Shaping a nanobody against osmotically inducible protein C

The surface our binder covers is mostly beta sheet, with a strand whose backbone is open to pairing and a mix of hydrophobic and charged side chains nearby. It belongs to osmotically inducible protein C from Bacillaceae, and the binder is a nanobody. All structures and binding effects here are model predictions, so experiments might tell another story.

The target sequence: MNFTMNKNSFSTQLEYGELTISGDETEGFRPFQLLVSAVAVCSGSVFRQIIDKKRISYKDIHISTTVIRDQEQSNKITDITVHFQLIGMNTSEDTIKKVMELTKRNCPIVQSVKDSIRVEETFELIAE

The starting nanobody: QVQLVESGGGLVQAGGSLRLSCAASGRTSDTGVMGWFRQAPGKEREFVAAILWFVGTTYYADSVKGRFTISRDNAKNTVYLQMNSLKPEDTAVYYCAAGGEFQTSSGYIDAAYWGQGTQVTVSS

We number sequentially along each chain, without an antibody scheme. At the start, Gly100, Phe102 and Thr104 in the binder's CDR3 loop pair backbone to backbone with target Val67 and Arg69. The binder's Phe102 and Leu52 rest against target Ile68, and its Phe54 against target His83. Every substitution is made in the binder, and each trial is compared with the best design so far, the working design.

Trial 1. We begin with p.Thr57Asp and p.Gly100Lys, whose predicted effect on affinity is beneficial. In CDR2, Thr57 has no lasting contact, whereas Asp57 forms a salt bridge with target Arg118, despite the like charge of target Asp79 nearby. Lys100 keeps glycine's backbone hydrogen bond to target Val67. The salt bridge is a plausible source of the gain, but the substitutions come together, and we carry both forward.

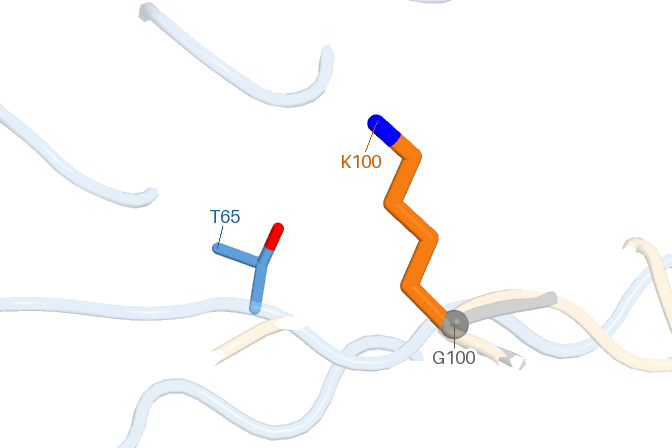
The p.Gly100Lys substitution near target Thr65, with the old side chain in gray, the new one in orange and target residues in blue. Each close-up shows one of several predicted models, with close polar atoms joined by dashes; the text follows the consensus of the predictions, so the two can differ.

Trial 2. Here p.Lys100Ile with p.Ser106Asn keeps predicted binding about steady. Ile100 makes the same backbone bond to target Val67, which suggests that the main chain does the work at this position. Asn106, like serine, hydrogen-bonds to target Gln71, and its added packing there brings no evident net gain. The working design stays as it is.

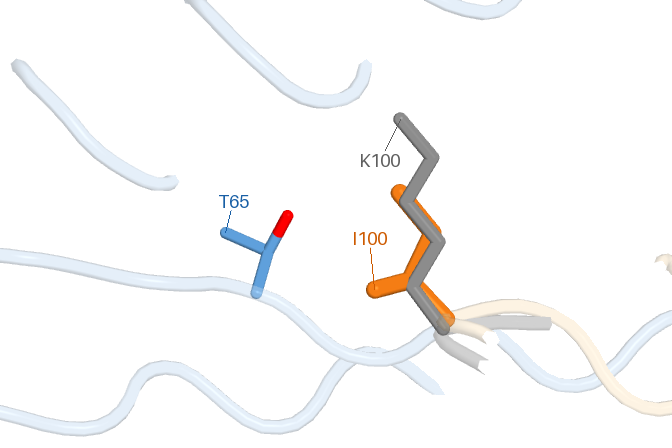
The p.Lys100Ile substitution, shown with target Thr65.

Trial 3. The variant with p.Thr104Arg and p.Ser105Gly is predicted to be a stronger binder than the working design. Thr104 bonds only with target Arg69, while Arg104 extends the backbone pairing to target Gln71 and lies against target Ile68. Gly105 gives up serine's contacts with target Asp70 and Glu72, but the binder's Gln103 now meets target Gln71 and hydrogen-bonds to target Asn75. Perhaps glycine's flexibility lets the loop settle along the strand while arginine's long carbon stem covers the isoleucine. We keep both.

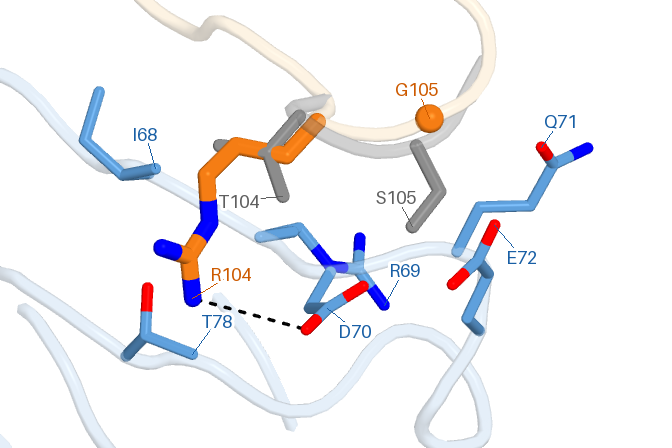
The p.Thr104Arg and p.Ser105Gly substitutions beside target Ile68 through Glu72 and Thr78.

Trial 4. Set p.Gly32Ile and p.Gly105Ile against the working design, and the advantage in predicted binding goes to the working design by a wide margin. Gly32, in CDR1, only grazes target Thr66, as Gly105 does target Gln71. The variant has no reliable modelled placement, so we cannot read its contacts. Branched side chains may crowd these spots or restrict bends that glycine allows. Neither substitution is kept.

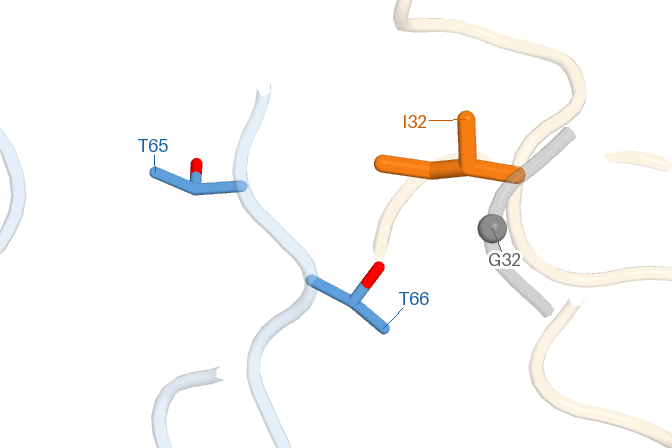
The p.Gly32Ile substitution, shown with target Thr65 and Thr66.

Trial 5. Consider p.Arg27Ser, p.Gly32Pro and p.Gly105Leu, which together greatly worsen computed binding. Serine removes the charge behind Arg27's salt bridge to target Glu124, and the same two lightly touching glycines give way to less flexible residues. Again no trustworthy complex emerges. That fits a need for small or pliable residues, though we cannot divide the blame, and we drop all three.

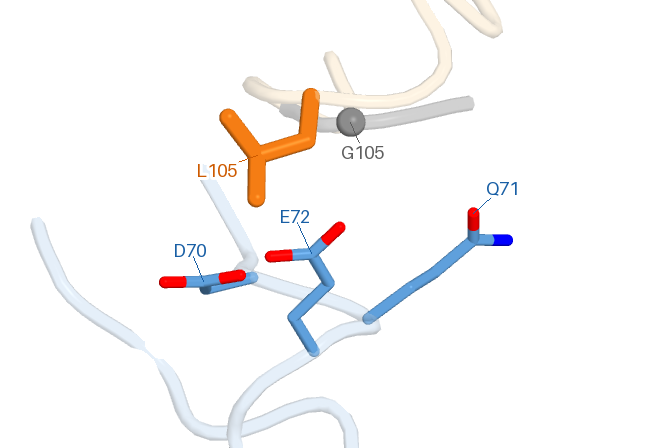
The p.Gly105Leu substitution beside target Asp70, Gln71 and Glu72.

Trial 6. The expected effect of p.Gly32Ser and p.Phe102Leu on affinity is strongly detrimental. Ser32 turns glycine's faint touch into packing and a hydrogen bond with target Thr66. Leu102 retains the backbone pairing but loses phenylalanine's contact with target Ile68. Elsewhere, the binder's Arg27 loses its salt bridge and its Gln103 lets go of target Gln71 and Asn75. The new contacts apparently cannot repay these losses, so the working design stands.

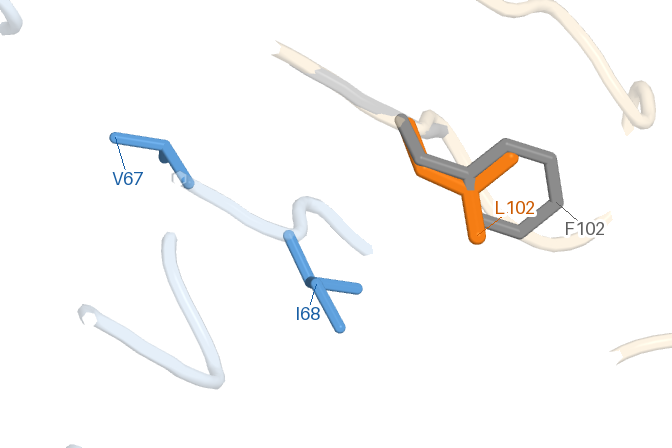
The p.Phe102Leu substitution, shown with target Val67 and Ile68.

Trial 7. Here p.Gly32Thr, paired with p.Phe102Leu, sharply lowers predicted binding. We replace the glycine beside target Thr66 and the ring lying on target Ile68, and the variant cannot be placed with confidence. There are no new contacts to explain the result, and either position could be responsible. We keep neither change.

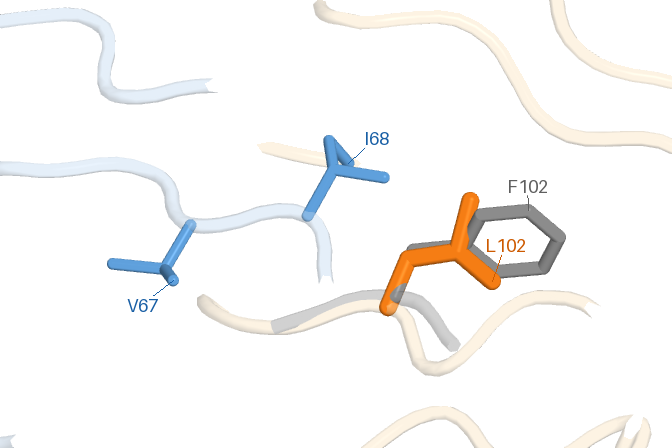
Target Val67 and Ile68 alongside the p.Phe102Leu substitution.

Trial 8. The variant carrying p.Asp30Glu, p.Thr31Met and p.Glu101Asn is modelled as a stronger binder than the working design. Positions 30 and 31 make no persistent contact before or after. Glu101 has packing and a salt bridge with target Arg69, while Asn101 merely brushes target Phe32 and Val67. In CDR1, Thr28 gains hydrogen bonds to target Gln85 and Glu124 as Arg27 loses its salt bridge. CDR1 may sit more favorably, but the contacts do not clearly explain the gain. All three substitutions go forward.

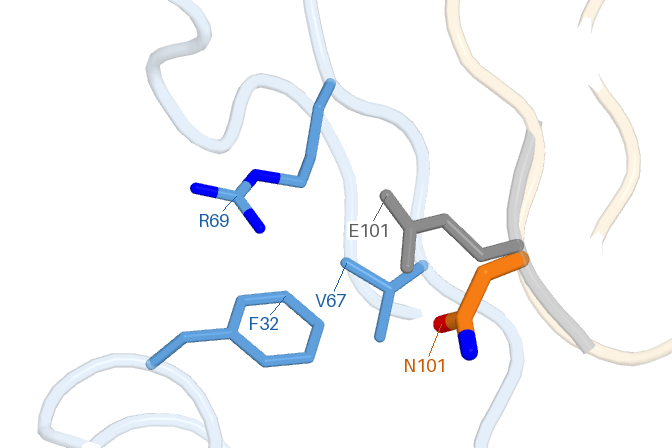
The p.Glu101Asn substitution among target Phe32, Val67 and Arg69.

Trial 9. Compare p.Phe102Leu plus p.Ser106Lys with the working design, and predicted binding heavily favors the working design. This time leucine preserves both the backbone pairing and the contact with target Ile68, so losing that contact cannot be the general explanation for the leucine variants. Ser106 has a backbone hydrogen bond with target Gln71, which Lys106 scarcely reaches, and the binder's Gln103 also stops leaning on that residue. This end of CDR3 may be loosening. We discard the pair.

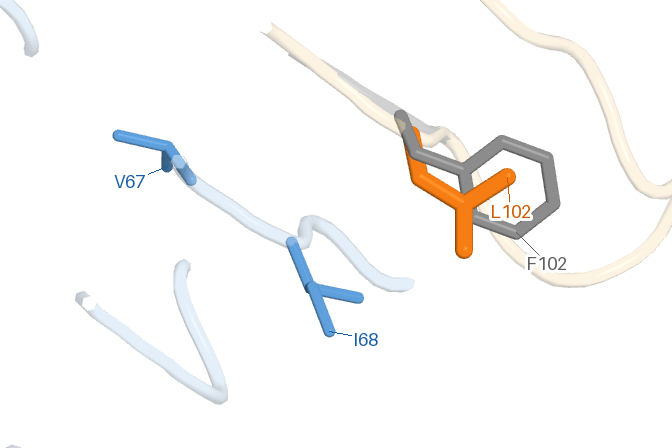
A close view of p.Phe102Leu with target Val67 and Ile68.

Trial 10. Consider p.Phe102Pro with p.Gln103Ala, a pair expected to worsen binding severely. Proline lacks the amide hydrogen that strand pairing uses, at a position bonded to target Val67 and Arg69. Alanine cannot reproduce glutamine's reach to target Gln71 or its hydrogen bond to target Asn75. These are inferences from chemistry, since no dependable bound structure is found. The working design is unchanged.

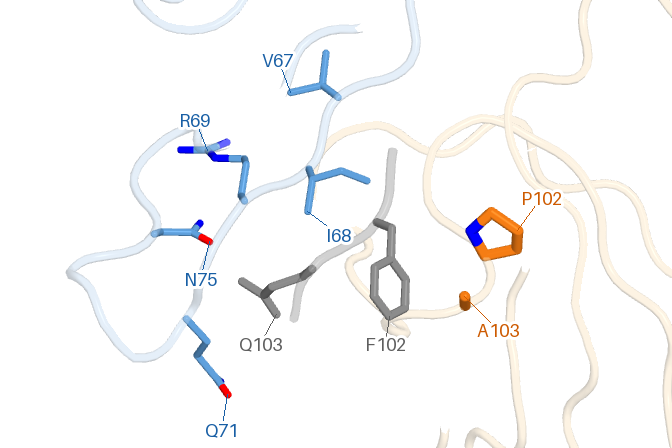
The p.Phe102Pro and p.Gln103Ala variant laid onto the earlier design's pose, with target Val67, Ile68, Arg69, Gln71 and Asn75.

Trial 11. For p.Phe102Trp and p.Ser106Lys, the computed effect on affinity is highly detrimental. Tryptophan keeps phenylalanine's backbone bonds and its contact with target Ile68, and Lys106 keeps the backbone bond to target Gln71. The binder's Thr28 loses its bond to target Gln85, while its Val33 and Tyr59 gain contacts. None of this accounts for so large a drop, and we cannot separate the bigger ring from the added charge. Both are left behind.

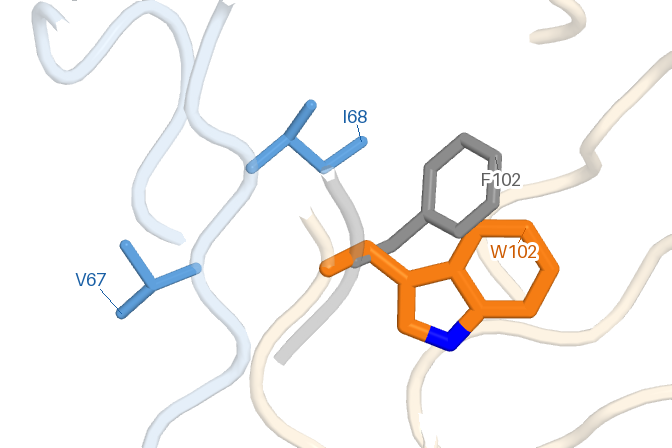
The p.Phe102Trp substitution, shown with target Val67 and Ile68.

Trial 12. Here p.Leu52Lys with p.Asn101Tyr raises predicted binding. Lys52 still lies against target Ile68, as leucine does, and adds salt bridges to target Asp79 and Glu120, although the positive target Arg118 is close. A carbon chain with a charged tip seems well suited to a hydrophobic spot bordered by acids. Meanwhile, where asparagine hardly touches, Tyr101 spreads its ring across target Phe32, Val67 and Arg69. Either could contribute, and both enter the working design.

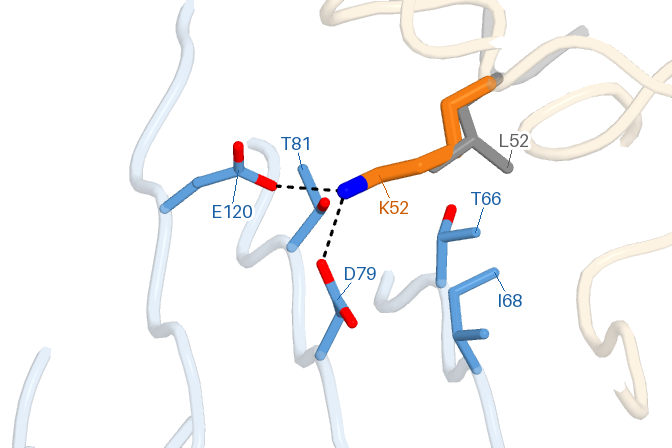
The p.Leu52Lys substitution among target Thr66, Ile68, Asp79, Thr81 and Glu120.

Trial 13. The variant with p.Lys52Ser, p.Phe54Thr and p.Ser106Leu is predicted to be a much weaker binder than the working design. Short Ser52 loses lysine's packing and salt bridges. Thr54 retains phenylalanine's contacts with target His83 and Thr122, adding a hydrogen bond to the latter, and Leu106 trades a backbone bond with target Gln71 for packing. The binder's Thr28 also loses its hydrogen bonds. The missing lysine is a likely contributor, though not isolated here, and we keep none of these changes.

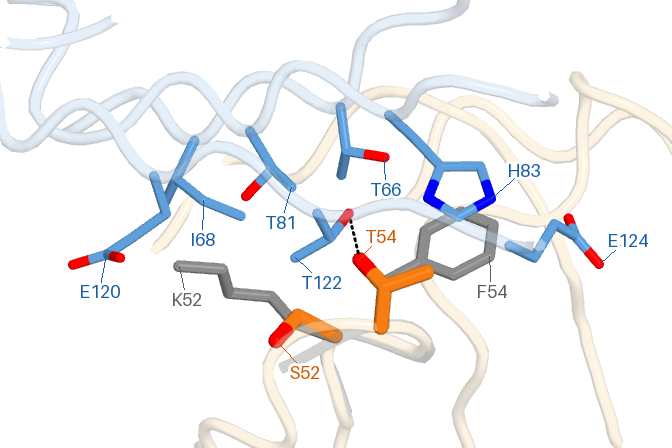
The p.Phe54Thr and p.Lys52Ser substitutions with target residues including Ile68, His83, Glu120 and Thr122.

Trial 14. With p.Ser29Gln and p.Gln103Trp set against the working design, the advantage in modelled binding stays with the working design. Gln29 settles against target Gln85, which serine only skims. Trp103 gives up glutamine's contacts with target Gln71 and Asn75 and lies on target Arg69, while the binder's Tyr101 loses that same contact. The two rings may be competing for one surface. We pass over this variant.

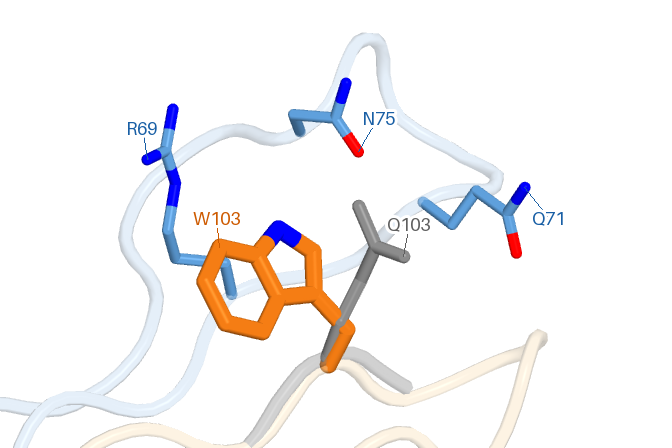
The p.Gln103Trp substitution beside target Arg69, Gln71 and Asn75.

Trial 15. Consider p.Tyr101Leu and p.Ser106His, which together worsen predicted binding. Leu101 still meets target Val67 and Arg69 but misses target Phe32, which tyrosine reaches. His106 rests on target Gln71 without serine's backbone bond, and the binder's Gln103 loses its packing there. The cost could lie in the lost aromatic contact, the rearranged loop or both. Neither substitution is adopted.

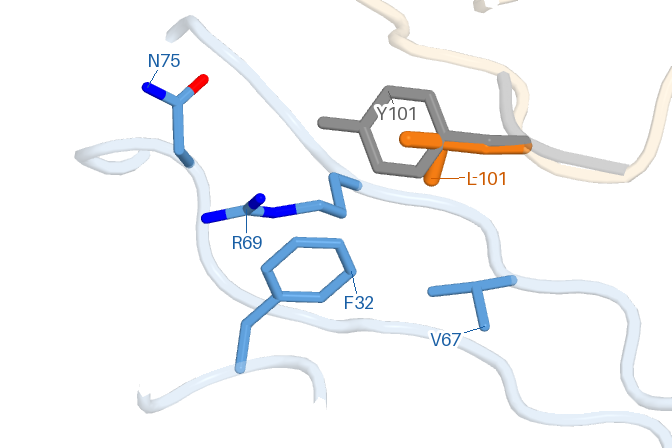
The p.Tyr101Leu substitution among target Phe32, Val67, Arg69 and Asn75.

The best design overall is therefore the one from trial 12, predicted to bind far better than the start, with a confidently modelled interface. Relative to the starting nanobody, it carries p.Asp30Glu, p.Thr31Met, p.Leu52Lys, p.Thr57Asp, p.Gly100Lys, p.Glu101Tyr, p.Thr104Arg and p.Ser105Gly.

Its sequence: QVQLVESGGGLVQAGGSLRLSCAASGRTSEMGVMGWFRQAPGKEREFVAAIKWFVGDTYYADSVKGRFTISRDNAKNTVYLQMNSLKPEDTAVYYCAAGKYFQRGSGYIDAAYWGQGTQVTVSS

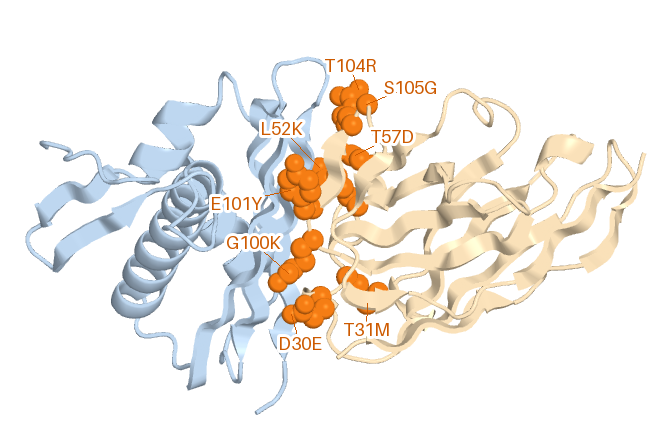
The whole final complex, with the target in pale blue, the binder in pale orange and side chains that differ from the start as orange spheres.

So what does this target want? The predictions favor a CDR3 whose backbone at positions 100, 102 and 104 pairs with target Val67, Arg69 and Gln71. Binder position 100 appears tolerant, taking lysine or isoleucine. Along the rest of that loop, they favor an aromatic residue at 101 that reaches target Phe32, phenylalanine at 102 and a long side chain at 104 over target Ile68, and glutamine at 103 to bond with target Asn75. In CDR2, they favor complementary charges, with Lys52 facing target Asp79 and Glu120 and Asp57 facing target Arg118. The binder's Phe54 covers target His83 and Thr122, and its Thr28 bonds with target Gln85 and Glu124.

The cautions all come from combined substitutions, so they are less certain for any single position. The predictions favor keeping the binder's glycines at 32 and 105 and a small polar residue at 106, and they argue against shortening its Lys52, putting a bulky ring at 103, or replacing its Phe102 with leucine, tryptophan or proline.